A histidine on one strand of the target, a DUF2173 family protein from Pseudomonadota, sits among neighbouring strands, helices and loops rich in glutamate and arginine. The binder facing this site is an antibody Fv. Every structure and outcome here is computed, and none is measured.

Target: MDLQKLMELPGALAAFTYSDRGDLQAHELREGTEITPQMLDLLSRSCVANLAIAGMEARGWEAVTGQSGFQPLKGFSVVGLEWSVVVNGNSGVVIRNRDVDYEAAFAALQVA

Starting design: VH: QVQLQQSRAELARPGASVKMSCKASGYTFTDHYIQWVKQRPGQALEWIGYIDPYFGRSKNNQKFKDKATLTADKSSSTAYMQLSSLTSDDSAVYYCARRYGDTAYWGQGTTLTVSS VL: DIVLTQSPAILSVTPGDSVSLSCRASQSVYDDLHWYQQRSHESPRLLITYADRLASGIPSRFSGNGSGTDFTLNINSVETEDFGMYFCQQDRRSPLTFGGGTKLEIK

Modelled complex:
């Protein structure tokens, strides 16, 4: 994963990777960001939990409705007041809300 | 209050190595990268690289890949830069720095003089 | 590498004048452009971050504008403490780069 490429997204504050157990493995931080590696480590565990729940929901939706639009699950985003995190697989990027382009972020996570 | 205290001026001979330090205080050392910057007299600033003290990993400007080695010691909250194979072109002031939000913190600079 | 070209190289003014300093990037840096002041024998001091956001503790006579490749630092009513070097810096792409600087000197 080339985290430097993710940091080229407009508004990117941090890029990171984590293990299947949610342990932070690598990061890149924008100079001057208030985001810390300890915050990314916590966020990484949350991302694993969220993906597990979303995956379960996507499978349940298909089983009940016959509709498969959520599968395969590509990733997710969490939209906060000031920041969004966009996640695909075990990689993520934190972006300022005023600059975020969710499609561009997901596309970059697929290539990086 | 955040401070970055750099080591004393160094005088070295060509071909030698020097190791200078940047002691951080007033914040959690592993929360932020420490940047290293070179400034020759009358010239612009050049980015050398940074050290990530959380993982102990560094990234160097390719220009300084074989010149500068960046490390950190968590127990002393100190970043280090070693410059190797010194030449007169290495004579400069070297700064450590970090940012947080709208604030920048710079060390006072360490002057290196390389003379035969 | 992104090259930052500053102009003019030297700007001679009288206290009270208002001035503008230019920084041009060789490719778009969006708003990831920052301005520093450096007085003689001192460490650099952050003035403006993200092109137009005033740094903490900096007087409001300083302002910045621009995006993409063309950026301006403005100083309204220059004071005697403002003389020195001014550098732009980008962190859009590695390696981080600085402009060559503009010297603001008393006329």
């Amino acid at each position: 994963m080339d985290l430097q490429k993710l940091m080229e997204l407009p508004g990117a504050l941090a890029a990171f990777t984590y293990s299947d157990r949610g342990d932070l493995q690598a990061h890149e931080l924008r100079e001057g960001t208030e985001i810390t590696p300890q915050m990314l480590d916590l966020l990484s565990r949350s991302c694993v939990a969220n993906l597990a729940i979303a995956g379960m929901e996507a499978r349940g939706w298909e089983a009940v409705t016959g509709q498969s639009g959520f599968q395969p699950l590509k990733g997710f985003s969490v939209v906060g007041l000031e920041w969004s995190v966009v996640v695909n697989g075990n990689s993520g990027v934190v972006i300022r809300n005023r600059d975020v382009d969710y499609e561009a972020a997901f596309a970059a996570l697929q290539v990086a | 209050q955040v401070q970055l205290q750099q080591s004393r001026a160094e005088l070295a001979r060509p071909g030698a190595s020097v190791k200078m330090s940047c002691k951080a205080s007033g914040y959690t050392f592993t929360d932020h990268y420490i940047q290293w910057v070179k400034q020759r007299p009358g010239q612009a600033l050049e980015w050398i690289g940074y050290i990530d003290p959380y993982f102990g990993r560094s990234k160097n400007n390719q220009k300084f890949k074989d010149k500068a080695t960046l490390t950190a010691d968590k127990s002393s909250s100190t970043a280090y830069m070693q410059l190797s194979s010194l030449t007169s072109d290495d004579s400069a002031v070297y700064y450590c720095a970090r940012r947080y939000g709208d604030t920048a913190y710079w060390g006072q600079g360490t002057t290196l003089t390389v003379s035969s | 590498d992104i090259v930052l070209t500053q102009s003019p190289a030297i700007l001679s003014v009288t206290p009270g004048d208002s001035v503008s300093l230019s920084c041009r990037a060789s490719q778009s840096v969006y708003d990831d452009l920052h301005w520093y002041q450096q007085r003689s024998h001192e460490s650099p001091r952050l003035l403006i971050t993200y092109a137009d956001r005033l740094a903490s503790g900096i007087p409001s006579r300083f302002s910045g504008n621009g995006s993409g490749t063309d950026f301006t630092l403005n100083i309204n009513s220059v004071e005697t403490e403002d003389f020195g070097m001014y550098f732009c810096q980008q962190d859009r792409r590695s390696p981080l780069t600085f402009g060559g600087g503009t010297k603001l000197e008393i006329k």

Numbering is sequential along each chain, with no antibody scheme. Binder residues are marked heavy or light, and all others, including that histidine, His27, are the target's. Each candidate is compared with the baseline, the best design so far.

Problem: If light aspartate 91 to asparagine and light arginine 92 to tyrosine are the only edits, does binding stay the same?

Solution: No, it is predicted to increase, and both edits enter the baseline. Light Asn91 keeps its backbone hydrogen bond to Arg30 and now also rests against Glu31, bonding to its backbone. Light Tyr92 preserves the Glu8 contacts and replaces a like-charge approach to Arg30 with a backbone hydrogen bond, while light Asp32 gains a salt bridge to Arg30. Neutral side chains may suit these charged neighbours, but neither edit is tested alone.

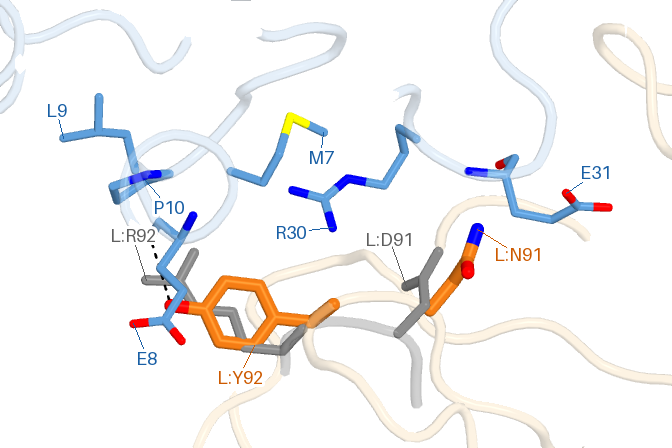
Light aspartate 91 to asparagine and light arginine 92 to tyrosine near Glu8, Arg30 and Glu31, with old side chains gray, new ones orange and target residues blue. Here and below, any dashes link polar atoms that lie close in one sampled model; only those that persist from model to model count as bonds in the text.

Problem: Do heavy phenylalanine 55 to asparagine and light tyrosine 50 to phenylalanine disrupt association with the target?

Solution: Yes, modelled association weakens, so the baseline stays. Heavy Phe55 lies across Leu24, Gln25 and His27, whereas the small, polar asparagine only grazes His27. Heavy Tyr33 and heavy Asp52 also lose contacts with that histidine. Light position 50 makes little contact either way, so the lost heavy-chain ring is the likelier cause.

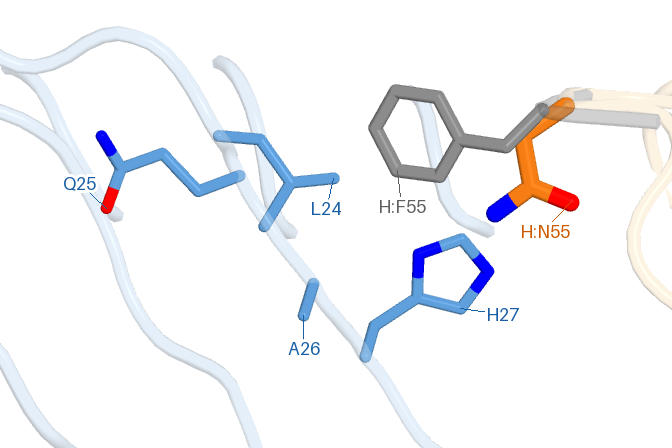
Heavy phenylalanine 55 to asparagine beside Leu24, Gln25 and His27.

Problem: With light aspartate 31 to glutamine and light asparagine 91 to glutamine, does the candidate hold on as well as before?

Solution: No, it is expected to hold on less well and is dropped. Light Asp31 forms salt bridges with Arg96 and Arg98, and the uncharged glutamine finds no lasting contact. Light Gln91 reproduces the asparagine's contacts, which points to the missing charge.

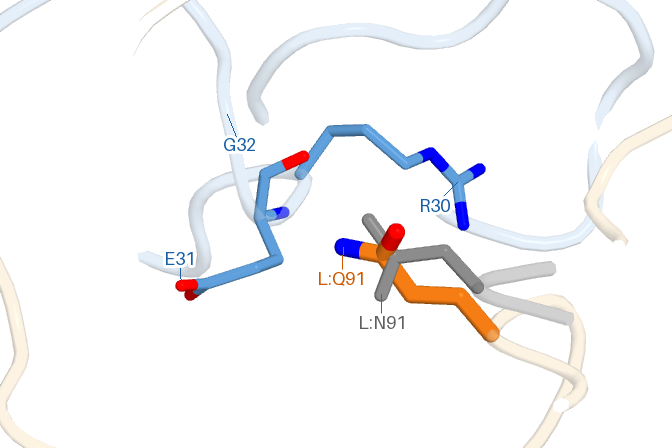
Light asparagine 91 to glutamine beside Arg30 and Glu31.

Problem: Does light aspartate 31 to serine lose or gain affinity relative to the baseline?

Solution: It loses predicted affinity, so the aspartate stays. Both salt bridges vanish, and new packing of light Asn91 against Arg30 does not compensate. This single edit supports the inference that the two arginines favor an acidic partner here.

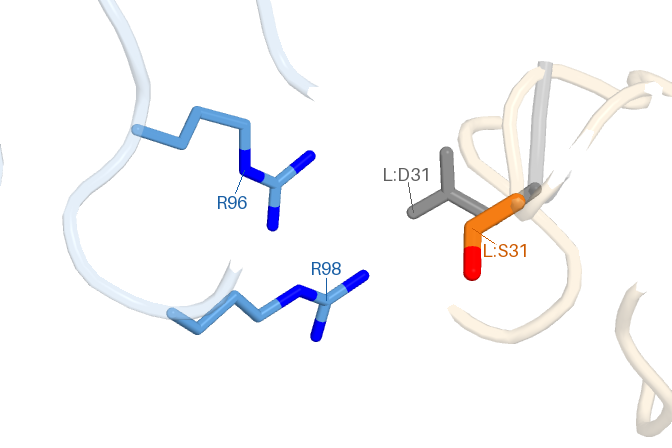
Light aspartate 31 to serine near Arg96 and Arg98.

Problem: Does heavy tyrosine 100 to asparagine make a better binder than the baseline?

Solution: No, the two are predicted to be on par, and the baseline stands. The tyrosine leans on Glu34, while asparagine merely brushes Gly32, Thr33 and Glu34. A ring against this charged loop residue apparently contributes little.

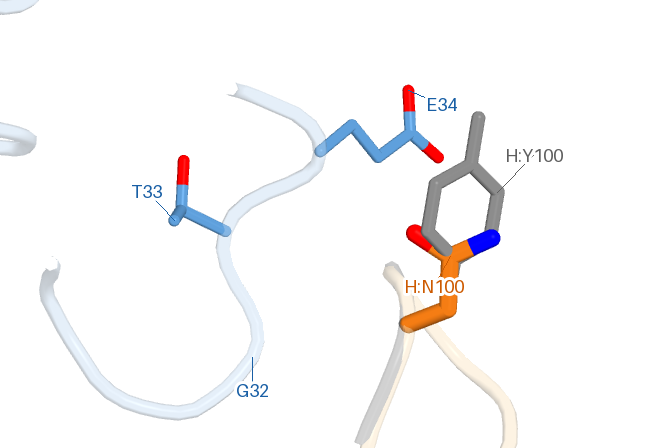
Heavy tyrosine 100 to asparagine beside Gly32, Thr33 and Glu34.

Problem: Should light tyrosine 30 to aspartate, light arginine 53 to lysine and light asparagine 91 to serine leave binding intact, or change it?

Solution: They change computed binding greatly for the worse and are dropped. Light Asp30 gives up the ring's packing on Pro10. Light Ser91 still touches Glu31 but loses the hydrogen bonds to it and to Arg30, and light position 53 has no stable contact either way. Elsewhere, packing on Glu8 and Glu31 is lost despite new hydrogen bonds to Glu31. Light positions 30 and 91 are both plausible causes.

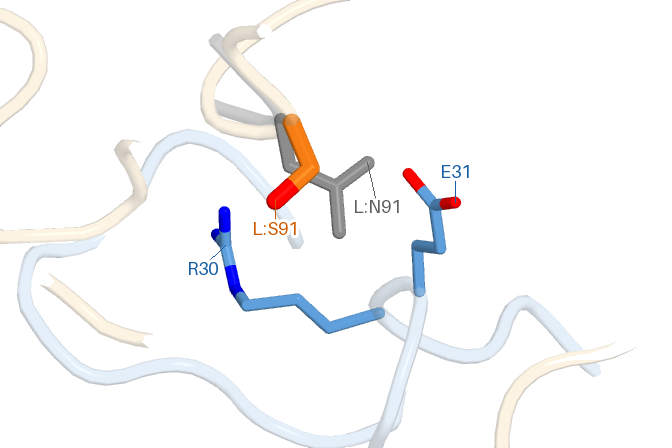
Light asparagine 91 to serine beside Arg30 and Glu31.

Problem: If a candidate differs only by heavy glycine 101 to threonine and light tyrosine 92 to arginine, does binding remain the same?

Solution: Yes, predicted binding is about the same, and neither edit is kept. Heavy Thr101 retains the backbone hydrogen bond to Gly32 and adds packing on Glu34, while heavy Arg99 gains a salt bridge to Glu31. Light Arg92 keeps the tyrosine's contacts and bonds to the Leu9 backbone, but brings positive charge near Arg30, which loses its bridge to light Asp32. Gains and losses may cancel.

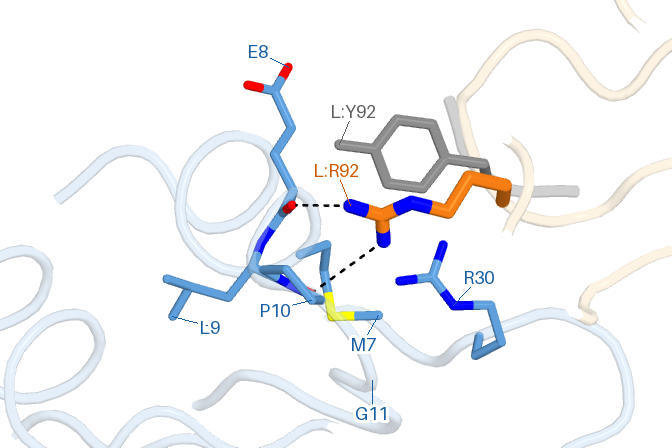
Light tyrosine 92 to arginine near Glu8, Leu9 and Arg30.

Problem: Is association disrupted by heavy glutamine 35 to lysine, heavy tyrosine 54 to leucine and heavy phenylalanine 55 to aspartate?

Solution: Yes, severely in the prediction, so none is kept. Heavy Lys35 gains a salt bridge to Glu31, and heavy Leu54 still covers Pro37. Heavy Asp55, however, abandons the packing across Leu24, Gln25 and His27, and heavy Tyr33 and heavy Asp52 again lose histidine contacts. The repetition suggests that the phenylalanine supports this whole cluster, though its effect is not isolated.

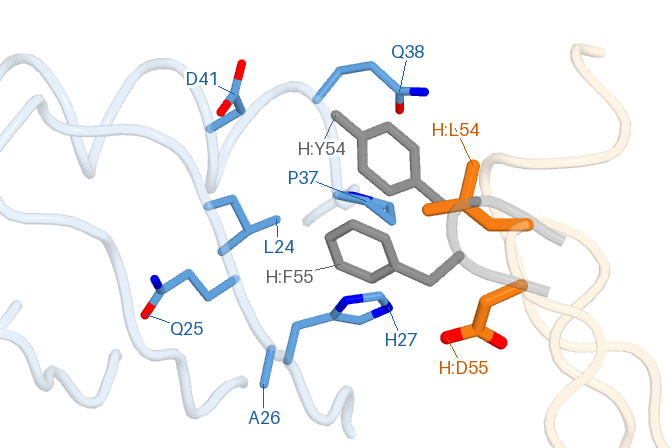
Heavy tyrosine 54 to leucine and heavy phenylalanine 55 to aspartate near Leu24, His27 and Pro37.

Problem: Is affinity gained or lost with heavy arginine 57 to methionine?

Solution: Computed affinity is lost, and the arginine stays. It donates a hydrogen bond to the Gln25 backbone. Methionine is also long but has no side-chain donor and settles on nothing, which probably explains the loss.

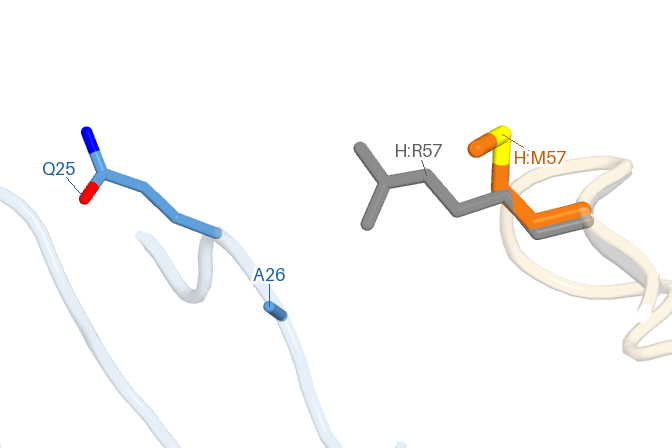
Heavy arginine 57 to methionine near Gln25 and Ala26.

Problem: Hold the rest fixed and make heavy tyrosine 54 to aspartate, heavy lysine 59 to arginine and light tyrosine 92 to glutamate: does the candidate still grip the target as well?

Solution: No, its predicted grip is far weaker, and it is dropped. In the baseline, heavy Tyr54 covers Pro37, heavy Lys59 bonds to Gln4, and light Tyr92 lies against Glu8. The candidate cannot be placed reliably on the target, so no new contacts explain the result. Repulsion between light Glu92 and Glu8 is only a possibility.

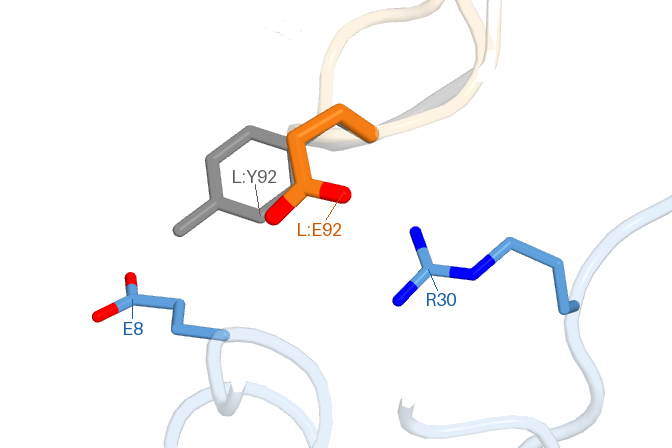
Light tyrosine 92 to glutamate near Glu8 and Arg30.

Problem: Is the candidate with light aspartate 32 to asparagine a better binder than the baseline?

Solution: Yes, it is predicted to be better and becomes the baseline. The salt bridge to Arg30 fades to a glancing contact, but light Asn91 now packs against Arg30, and heavy Arg99 gains a salt bridge to Glu31 and a hydrogen bond to its backbone. The neutral amide may let this loop seat better, so a salt bridge is not automatically worth keeping.

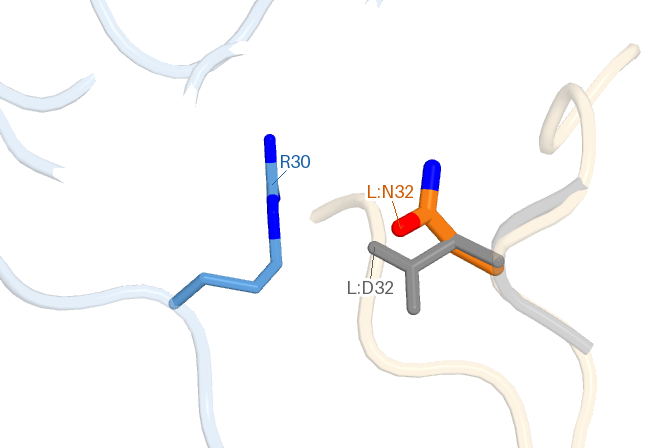
Light aspartate 32 to asparagine beside Arg30.

Problem: Should we expect heavy aspartate 31 to threonine, heavy tyrosine 100 to lysine and light arginine 93 to asparagine to change binding?

Solution: They leave modelled binding essentially intact and are not adopted. Heavy Thr31 still meets Thr36, and heavy Lys100 still rests on Glu34. Light Asn93 gives up a salt bridge to Glu8, suggesting that this bridge is dispensable or offset by the other edits.

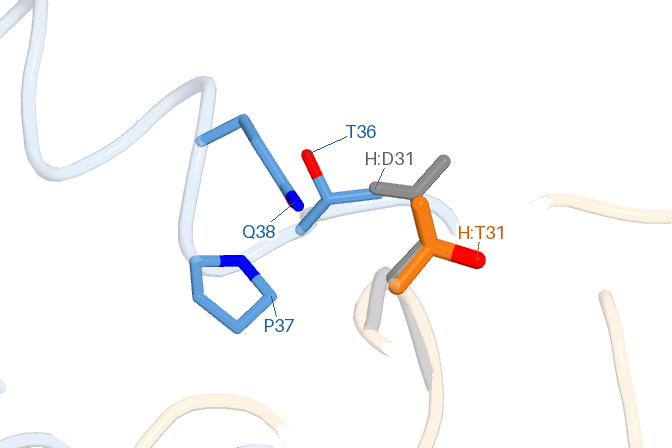
Heavy aspartate 31 to threonine near Thr36, Pro37 and Gln38.

Problem: With light tyrosine 92 to arginine and light arginine 93 to lysine as the only differences, does binding stay the same?

Solution: Yes, it is computed to be about the same, so the baseline stands. Light Arg92 keeps the Glu8 and Arg30 contacts despite the like charge, while light Lys93 loses the Glu8 salt bridge. The bond to Arg30 comes from the binder's backbone, which may be why both tyrosine and arginine serve.

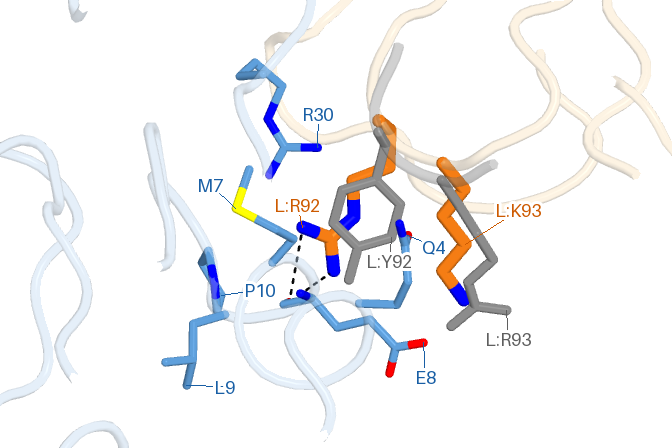
Light tyrosine 92 to arginine and light arginine 93 to lysine near Gln4, Glu8 and Arg30.

Problem: Do heavy tyrosine 54 to arginine and light aspartate 31 to glutamine disrupt association?

Solution: Yes, predicted association is far poorer, and both are dropped. The edits remove the ring over Pro37 and the charge that pairs with Arg96 and Arg98. No dependable bound structure emerges to divide the blame, although removing that charge is already known to be unfavorable in these predictions.

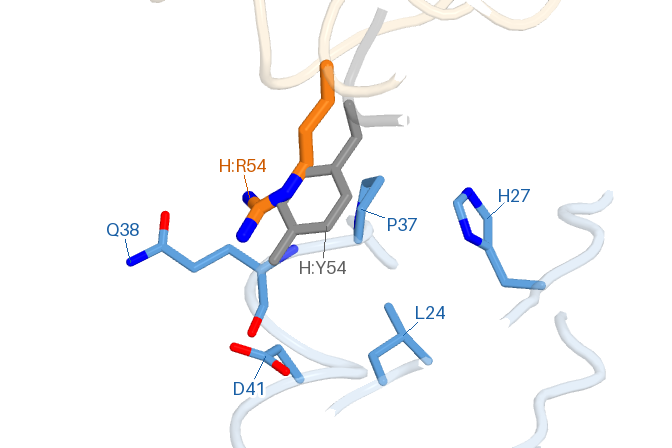
Heavy tyrosine 54 to arginine near His27, Pro37 and Asp41.

Problem: After heavy aspartate 31 to methionine, heavy tyrosine 33 to methionine and light arginine 93 to asparagine, does the binder hold on as well?

Solution: No, it is expected to hold on far less well, and the baseline stays. Heavy Tyr33 packs against and hydrogen bonds to both His27 and Leu29, whereas methionine keeps only the Leu29 packing. Heavy Asp52 also loses its packing on His27. Heavy Met31 only skims Thr36, and light Asn93 loses the Glu8 bridge. That last edit is tolerated in an earlier candidate, so suspicion falls on the heavy edits, especially the lost tyrosine.

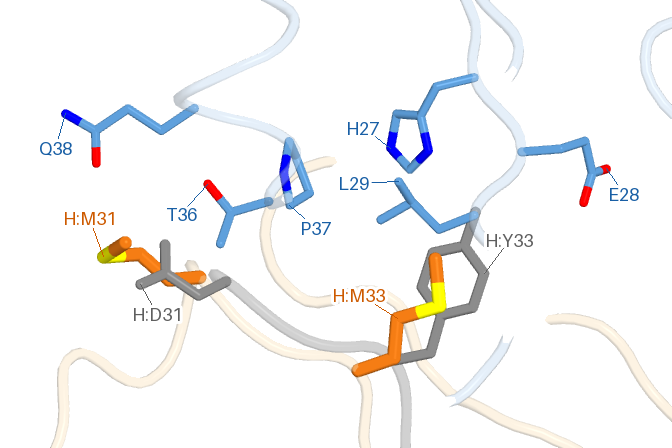
Heavy aspartate 31 to methionine and heavy tyrosine 33 to methionine near His27, Leu29 and Thr36.

Problem: Does affinity rise or fall with heavy aspartate 52 to glutamate, light aspartate 31 to asparagine and light arginine 93 to serine?

Solution: Predicted affinity falls, and none is kept. Heavy Glu52 preserves the hydrogen bond and packing with His27, while light Ser93 loses the Glu8 bridge. Light Asn31 matches aspartate in shape but scarcely engages Arg96 and Arg98, again implicating the missing charge.

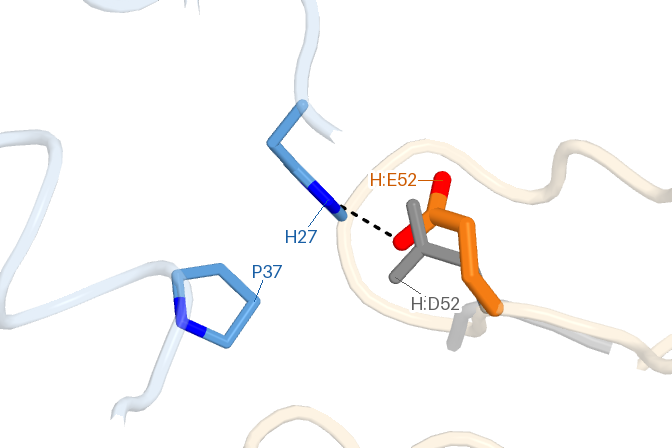
Heavy aspartate 52 to glutamate near His27 and Pro37.

Problem: Do heavy tyrosine 100 to asparagine, light tyrosine 50 to glutamate and light serine 94 to leucine give a better binder?

Solution: Yes, it is modelled as the better binder, and all three enter the baseline. Light Glu50 turns a marginal contact into a salt bridge with Arg96. The larger light Leu94 packs against Gln4, though heavy Lys59 loses its hydrogen bond there. Heavy Asn100 gives up packing on Glu34 and is neutral alone on an earlier baseline, so the gain probably comes from one or both light edits.

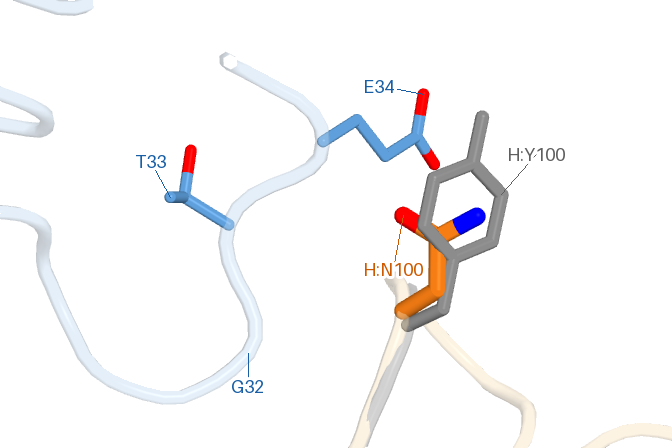
Heavy tyrosine 100 to asparagine near Gly32, Thr33 and Glu34.

Problem: Should heavy arginine 99 to lysine and heavy glycine 101 to proline leave binding intact, or change it?

Solution: They leave predicted binding about intact and are not adopted. Heavy Lys99 keeps the salt bridge to Glu31 but not the bond to its backbone. Heavy Pro101, lacking a backbone NH, loses the Gly32 hydrogen bond and instead lies against Glu34. The new packing may offset these losses.

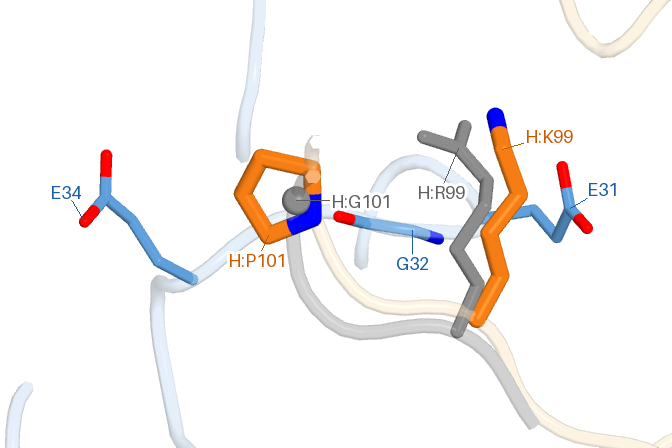
Heavy arginine 99 to lysine and heavy glycine 101 to proline near Glu31, Gly32 and Glu34.

The best design carries heavy Asn100 with light Asn32, light Glu50, light Asn91, light Tyr92 and light Leu94. It is predicted to bind far better than the starting design, and its interface is modelled with confidence.

Final design: VH: QVQLQQSRAELARPGASVKMSCKASGYTFTDHYIQWVKQRPGQALEWIGYIDPYFGRSKNNQKFKDKATLTADKSSSTAYMQLSSLTSDDSAVYYCARRNGDTAYWGQGTTLTVSS VL: DIVLTQSPAILSVTPGDSVSLSCRASQSVYDNLHWYQQRSHESPRLLITEADRLASGIPSRFSGNGSGTDFTLNINSVETEDFGMYFCQQNYRLPLTFGGGTKLEIK

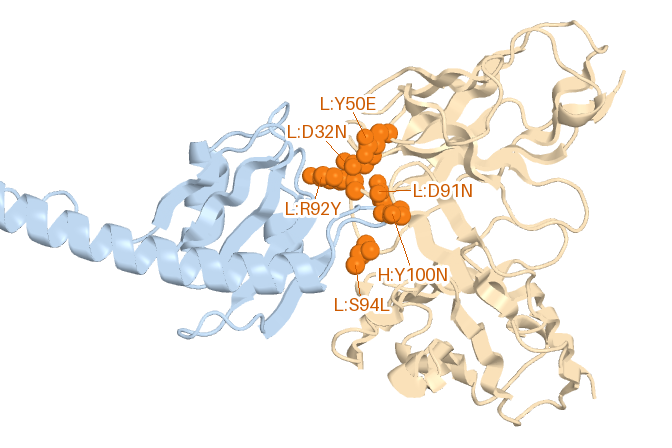
The whole final complex, with the target pale blue, the binder pale orange and side chains that differ from the start as orange spheres.

Around His27, the predictions favor aromatic side chains with hydrogen-bonding neighbours. Heavy Tyr33 and heavy Phe55 cover the histidine, heavy Asp52 bonds to it, heavy Tyr54 lies on Pro37, and heavy Arg57 supplies a donor for the Gln25 backbone. Opposite Arg96 and Arg98 they favor acids, clearly at light position 31 and probably at light position 50. Near Arg30 and Glu31 they favor neutral amides at light positions 32 and 91, with a positive side chain at heavy position 99. Leucine at light position 94 may add useful packing on Gln4.

Heavy positions 100 and 101 and light position 93 appear more tolerant, and light position 92 accepts tyrosine or arginine. The predictions argue against neutralizing light Asp31, removing the donor at heavy position 57 and, on the evidence of combined edits, stripping the rings from His27, Pro37 or Pro10.